Nanobody swaps against a SUKH-3 immunity protein

The target is the SUKH-3 immunity protein of a toxin-antitoxin system from Actinomycetes.

Target sequence: MAENDADALKLLHELDDPEWIEWPRGYDPRKTGRLFADLLARLNVAFESLCVSEQDVQDSSEYGRITIPDKATIAGTRIVVCVSKFGSLALICADNPRAYLGTEEAQQEGVLDATDLATTRAALTGLGYVVIPEELIENEYEGQTLLRTPGQRVSWWDRYFGER

Starting nanobody (VHH), numbered sequentially rather than by an antibody scheme: EVQLLESGGGLVQPGGSLRLSCAASGRTVSDYRMAWFRQAPGKERELVSEINYFGSEYYADSVKGRFTISRDNSKNTLYLQMNSLKPEDTAVYYCNARTWENKKAVGYWGQGTLVTVSS

Predicted starting complex, target first:
Amino acid sequence: MAENDADALKLLHELDDPEWIEWPRGYDPRKTGRLFADLLARLNVAFESLCVSEQDVQDSSEYGRITIPDKATIAGTRIVVCVSKFGSLALICADNPRAYLGTEEAQQEGVLDATDLATTRAALTGLGYVVIPEELIENEYEGQTLLRTPGQRVSWWDRYFGER
Amino acid sequence: EVQLLESGGGLVQPGGSLRLSCAASGRTVSDYRMAWFRQAPGKERELVSEINYFGSEYYADSVKGRFTISRDNSKNTLYLQMNSLKPEDTAVYYCNARTWENKKAVGYWGQGTLVTVSS
């Protein structure tokens, strides 16, 4: 995860440009895709398994996901890594994105082993991704970008990983 | 702040149907991201289905086409309609709700309701 939650939250605010909603200013999908392919290769090696990659083609701030299959994890539950188009932000999720309130809950429920979490985080940080705690990304959005539907509240997840 | 009470579990034969209910007290269910989880004996808890603030639905692959999540704001209740039940659906089913308190995400769990699918 980022050095601490305050540093992570500061980054989320710094990346938040109201004029660039779906992707950041200067977004380079080829560079993003090359880094994503490198991540897939690292995870395949680290987990000795063929991880599944999915790229979000359009209308989303999420770039893509890599699924570490349940057979390859210590807990027997798949791990899903989500990568944003913004700031090389990444999430590590047990079972499915947003299924648990962060890795702490996932570990308490026995669906995420600390060793697998550390292995996944190391692969991400080794490539320069910024791992944001899922519990932080689920906090209520406090920025200026107009994402809100009248009467509804949104999270930082909606800002950086949400569909448009 | 919110209390969740599941009901509707029971014994059913393979191919049968059940509807689970999760009654919420306190805040309305529409203010939450609501979900159903299940835990079979000797297995880890797993996400079954979710409905978000906007009404978008998620289903685990093992239940797609057989289970339907919905909510009724007037009754402040979340539902899971389970059709074509199989023995592998046997589990304790838990209701889960997520919201924000002072901008921080918080979650609430119900106590669970047992579903047994057996001949």

Every structure and outcome here is computed rather than measured, with each effect judged by comparing predicted interfaces.

Step 1. Q: What does E50R/A105E/G107Y do to predicted affinity for the target? A: It reduces it sharply. In the starting binder, A105 in CDR3 rests against target E138, and its backbone hydrogen-bonds to target N139. E50 in CDR2 only grazes target R98, as G107 in CDR3 does target L101. The variant cannot be placed reliably on the target. Arginine near target R98 and glutamate near target E138 could both bring charge repulsion, but no single swap can be blamed. The starting sequence remains the working design.

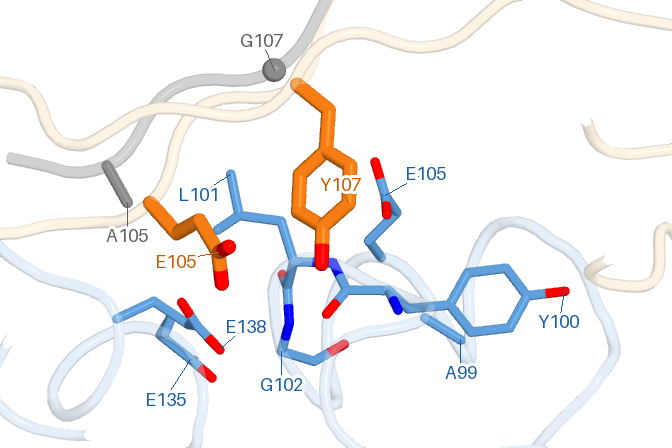
A105E/G107Y overlaid on the earlier pose, with old side chains in gray, new ones in orange and target residues, including L101 and E138, in blue. Throughout, dashed lines are the polar contacts of just the one model drawn; the description keeps to bonds found in a majority of the models.

Step 2. Q: Would you expect R98P to help this binder engage the target? A: No, it is predicted to hinder engagement severely. Binder R98 in CDR3 hydrogen-bonds to the target backbone at R98, A99 and Y100, lies against target Y100 and L101, and forms a salt bridge with target E105. With proline, no trustworthy complex emerges. Proline lacks arginine's reach, charge and hydrogen-bond donors, so it probably gives up this anchor and may also distort the loop. The swap is dropped.

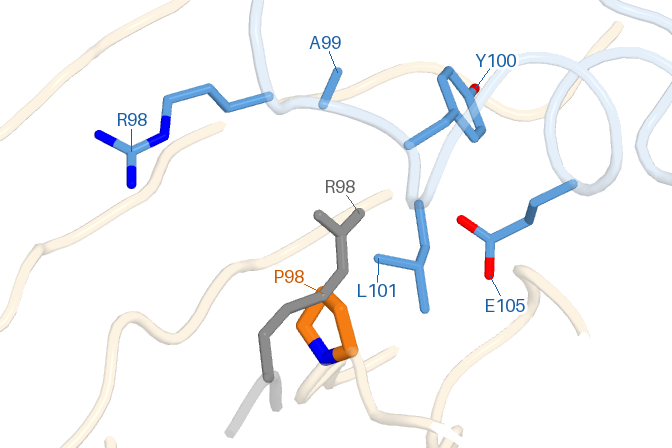
R98P overlaid on the earlier pose, beside target R98, A99, Y100, L101 and E105.

Step 3. Q: Is the A105L variant predicted to bind the target more strongly? A: No, it appears to bind more weakly. Alanine at this CDR3 position fits against target E138 while its backbone bonds to target N139, whereas the leucine variant's placement is uncertain. A plausible reading is that the chains approach too closely here for a branched side chain. A105 stays.

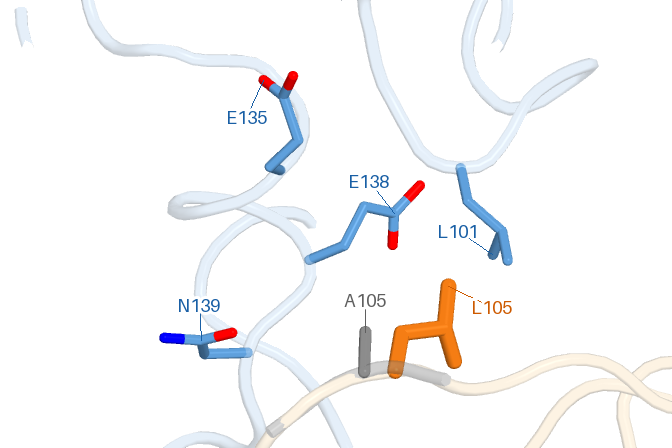
A105L with target L101, E135, E138 and N139.

Step 4. Q: What does G107R do to modelled affinity? A: It reduces it. G107 in CDR3 only brushes target L101, and the arginine variant has no dependable binding geometry. A long, charged side chain may be a poor neighbour for that hydrophobic leucine, though so faint a contact cannot settle the cause. The working design keeps glycine.

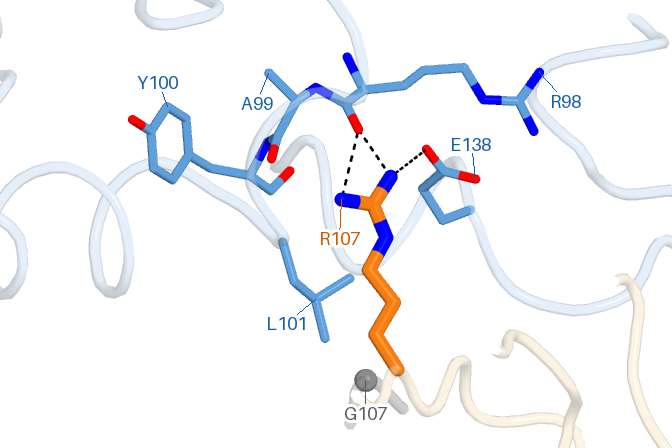
G107R with target R98, A99, Y100, L101 and E138.

Step 5. Q: Would you expect R33Y/W100H/G107N to help the binder engage? A: No, predicted engagement seems about the same. In CDR1, R33 bonds to the backbone of target R98 and forms a salt bridge with target E138, but also sits near the positive charge of that arginine. Y33 loses both the bridge and the repulsion, and hydrogen-bonds to target R98 and D158. In CDR3, H100 keeps tryptophan's bond to the target E138 backbone and adds one to the E140 backbone, but no longer covers target R153 and V154. N107 settles against target L101, which glycine hardly reached. Elsewhere, binder Y53 and F54 meet target R148 and binder S56 bonds to target E163, while F54 leaves target Q152 and binder R98 loses some contact with target A99 and Y100. Gains and losses may cancel, and none of these swaps is carried forward.

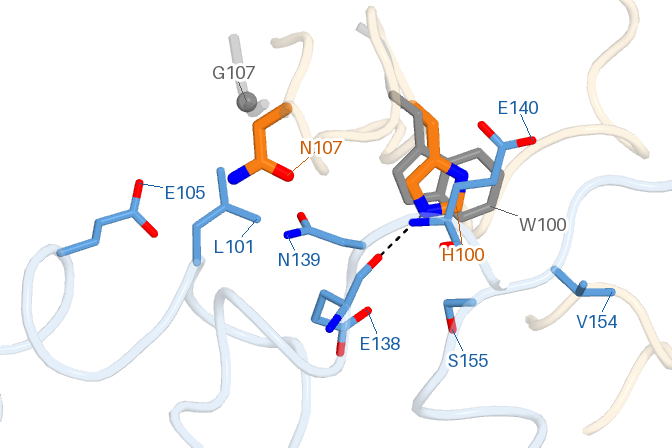
W100H/G107N with target L101, E138, N139, E140, V154 and S155.

Step 6. Q: Is the K104A variant predicted to bind more strongly? A: No, it appears to bind much more weakly. K104 in CDR3 makes only glancing contact with target N139, yet the alanine variant finds no convincing position on the target. The contacts do not explain a loss this large. K104 stays.

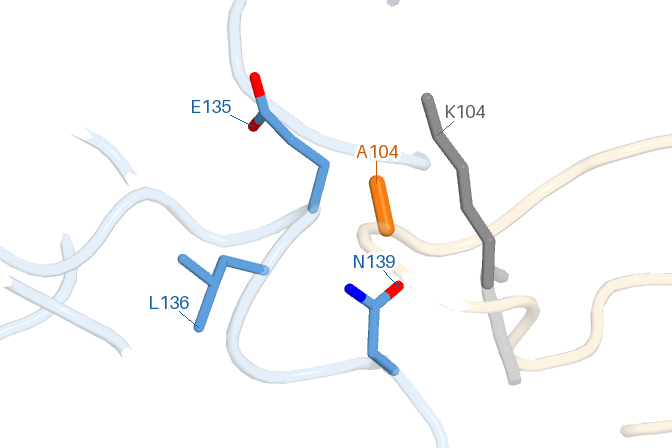
K104A overlaid on the earlier pose, near target E135, L136 and N139.

Step 7. Q: What does R33W/A105M/V106A do to computed affinity? A: It reduces it greatly, leaving no reliable complex to inspect. Tryptophan in CDR1 cannot reproduce the salt bridge from R33 to target E138. In CDR3, methionine adds bulk where A105 meets that same glutamate, and alanine trims V106, which only skims target L101. Crowding at binder position 105 would agree with step 3, but the effects cannot be separated. All are discarded.

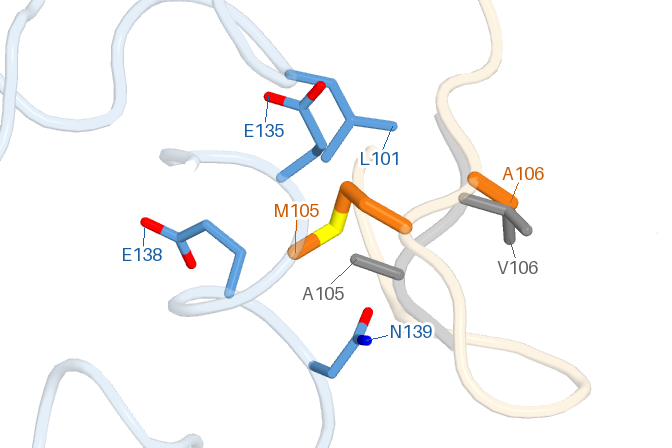
A105M/V106A overlaid on the earlier pose, near target L101, E135, E138 and N139.

Step 8. Q: Would you expect A105F to help the binder engage? A: No, it should hinder engagement badly, according to the prediction. Alanine's close fit against target E138 and N139 gives way to an uncertain arrangement. The rigid ring fares even worse than leucine did, supporting the inference that this CDR3 site has room for only a small side chain. The working design is unchanged.

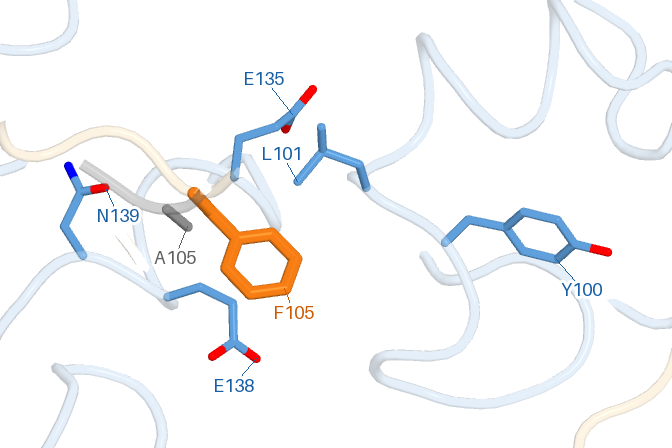
A105F with target Y100, L101, E135, E138 and N139.

Step 9. Q: Is the Y53T/F54L/W100N variant predicted to bind more strongly? A: No, it appears to bind far more weakly. In CDR2, Y53 lightly touches target Q152 and R153, and F54 leans on Q152. W100 in CDR3 bonds to the target E138 backbone and spreads over target N139, E140, R153, V154 and S155. With smaller residues replacing these aromatics, the binder has no well-defined placement. Lost packing surface is a likely cause, though each swap's share is unknown. None is kept.

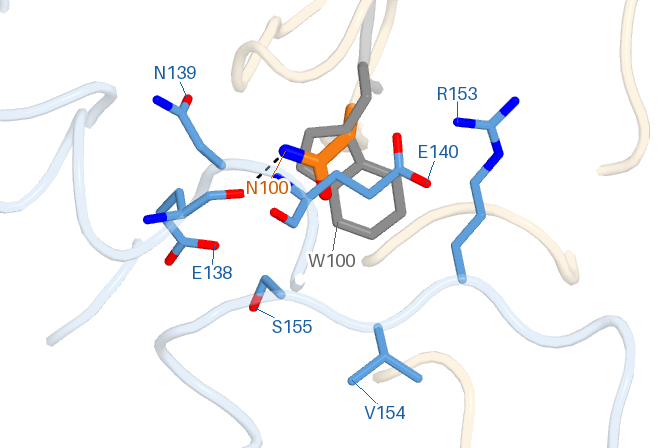
W100N with target E138, N139, E140, R153, V154 and S155.

Step 10. Q: What does F54R/R98Q/G107A do to predicted affinity? A: It reduces it steeply, and the new contacts cannot be read with confidence. Glutamine shortens and neutralizes binder R98, which holds the target loop from R98 to L101 and pairs with target E105. Arginine brings positive charge to where F54 meets target Q152, next to target R153, and alanine adds a methyl group near target L101. Losing the CDR3 arginine would fit step 2, but the other swaps may contribute. The set is dropped.

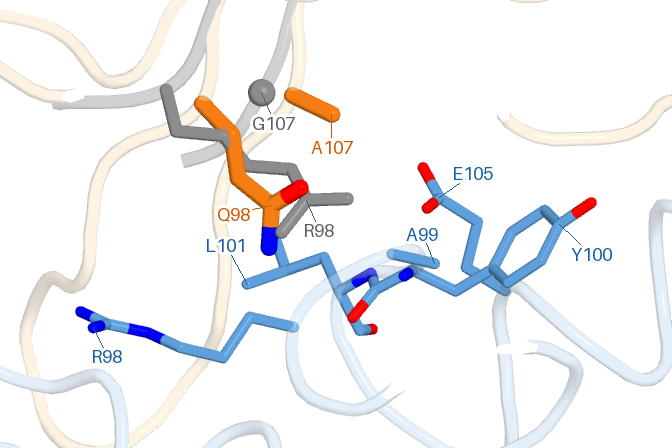
R98Q/G107A overlaid on the earlier pose, beside target R98, A99, Y100, L101 and E105.

Step 11. Q: Would you expect Y53N to help the binder engage? A: Yes, it is predicted to help. Tyrosine at this CDR2 position scarcely reaches target Q152 and R153, whereas asparagine hydrogen-bonds to the backbone of R153. Neighbouring F54 gains contact with target R148, although binder R98 loses its salt bridge to target E105. A short amide seems better suited than a large ring to the exposed backbone of this target loop. Y53N enters the working design.

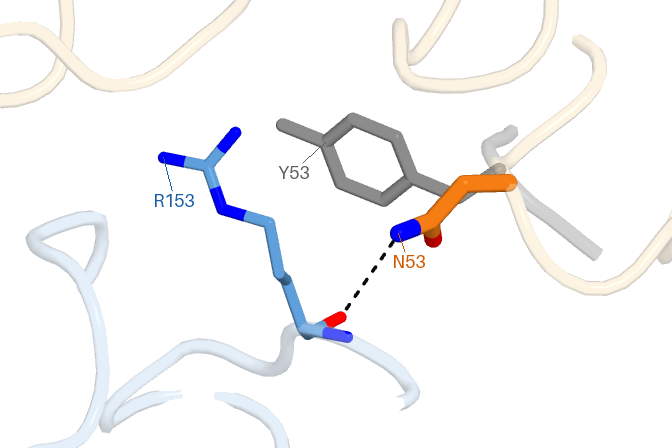
Y53N with target R153.

Step 12. Q: Is the K104S variant predicted to bind more strongly than the working design? A: No, it appears to bind much more weakly. The CDR3 lysine again hardly meets target N139, and again its replacement leaves the complex unresolved. A small polar residue does not rescue what alanine lost. Lysine may matter for its charge or for loop shape, but the contacts offer no explanation. It is retained.

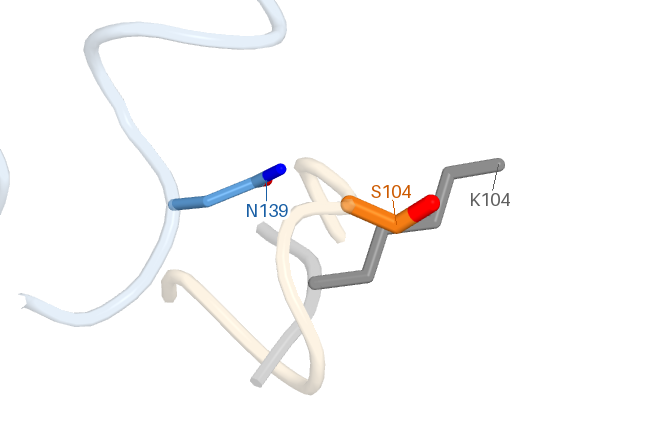
K104S overlaid on the earlier pose, near target N139.

Step 13. Q: What does K103Y do to modelled affinity? A: It reduces it greatly. K103 in CDR3 makes a backbone-to-backbone hydrogen bond with target E140, and its side chain lies along target E142. The tyrosine variant yields no credible placement. Its long, rigid aromatic side chain may fit this acidic stretch poorly and disturb the backbone pairing. The swap is set aside.

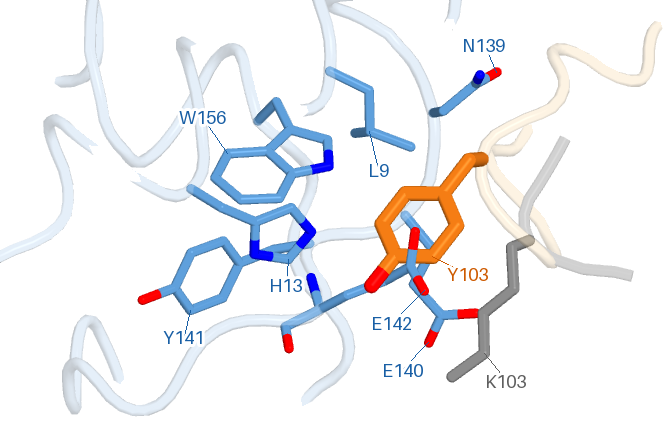
K103Y overlaid on the earlier pose, near target N139, E140, Y141, E142 and W156.

Step 14. Q: Would you expect K103H to help the binder engage? A: No, computed engagement seems essentially unaffected. Histidine preserves lysine's backbone pairing with target E140 and its contact with target E142, and adds packing and a hydrogen bond to E140. Binder framework residue F37 also meets target Y100. The position evidently tolerates a compact polar ring, but the added contacts bring no clear benefit, so the swap is not adopted.

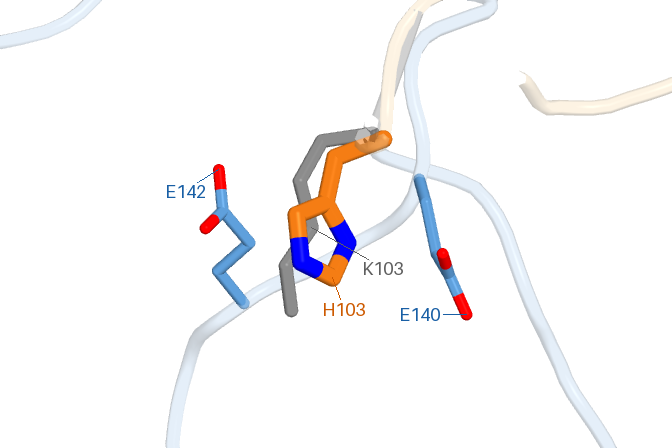
K103H with target E140 and E142.

Step 15. Q: Is the F54Y variant predicted to bind more strongly? A: Yes, it appears to bind more strongly. In the working design, F54 in CDR2 nestles against target R148, Q152, V154 and D158. Tyrosine keeps the packing on R148, Q152 and V154 and hydrogen-bonds to D158 and the target R153 backbone. Elsewhere, binder Y32 bonds to target E138, binder F37 meets target Y100, and binder R27 no longer sits near the like charge of target R153. The hydroxyl probably suits this partly polar site because it adds bonding without sacrificing the ring. F54Y joins Y53N in the working design.

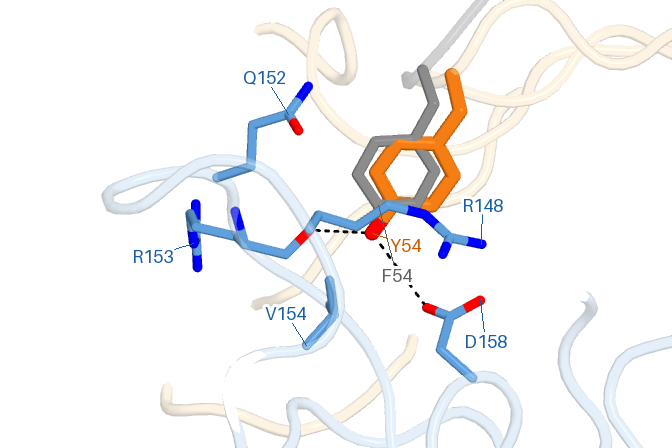
F54Y with target R148, Q152, R153, V154 and D158.

Step 16. Q: What does E50Q/T99D/K103N do to predicted affinity? A: It raises it greatly. In CDR2, E50 only grazes target P97 and R98, while Q50, whose amide can donate hydrogen bonds, bonds to the target backbone at P97 and A99. In CDR3, T99 has no lasting contact, while D99 forms a salt bridge with target R153. N103 keeps the backbone pairing with target E140 and rests against it, giving up lysine's packing and salt bridge with target E142. Binder N53 gains bonds to target R98 and R148. In the framework, L47 trades a backbone bond to target D95 for packing, F37 leaves target A99, and R45 loses its backbone bond to target Y100. The new polar pairings plausibly drive the gain, but no swap is tested alone. All enter the working design.

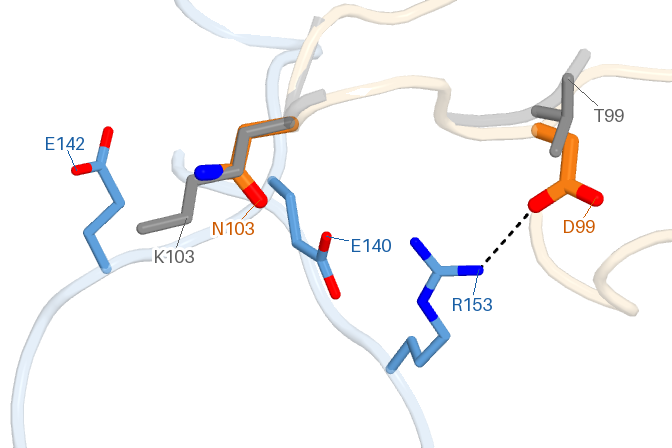
T99D/K103N with target E140, E142 and R153.

The best design overall carries E50Q/Y53N/F54Y/T99D/K103N. Its interface is modelled with confidence, and it is predicted to bind far better than the start.

Final sequence: EVQLLESGGGLVQPGGSLRLSCAASGRTVSDYRMAWFRQAPGKERELVSQINNYGSEYYADSVKGRFTISRDNSKNTLYLQMNSLKPEDTAVYYCNARDWENNKAVGYWGQGTLVTVSS

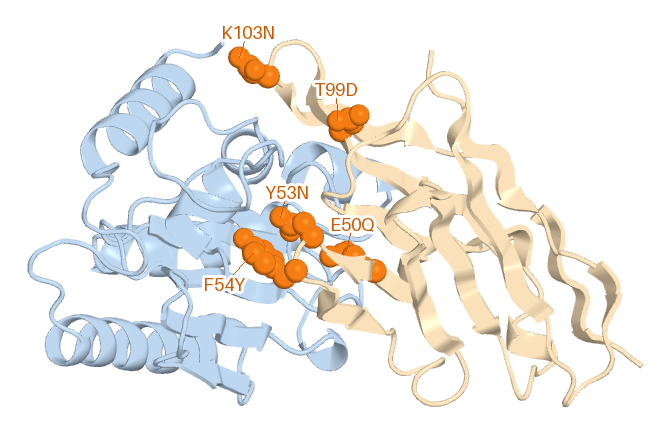
The whole final complex, with the target in pale blue, the binder in pale orange and the E50Q/Y53N/F54Y/T99D/K103N side chains as orange spheres.

The predictions favor a binder that hydrogen-bonds to the backbone of the target's loops and complements nearby charges. In CDR2, that means a short amide at 53 and tyrosine at 54, each supported by a single swap. In the final model both bond to target D158, with N53 also engaging target R98 and R148, and Y54 now lying against target G162 and E163. Glutamine at binder position 50 facing the target P97 and A99 backbone, aspartate at 99 facing target R153, and asparagine at 103 beside target E140 are favored as a group.

The predictions also favor keeping the core of CDR3: arginine at 98 against target R98 and L101, a hydrogen-bonding aromatic at 100 against the target stretch from E138 to E140, lysine at 104 for reasons the contacts leave open, and a small alanine at 105 against target E138. They argue against proline at 98, tyrosine at 103, alanine or serine at 104, bulk at 105, arginine at 107, and stripping the rings from 53, 54 and 100 together.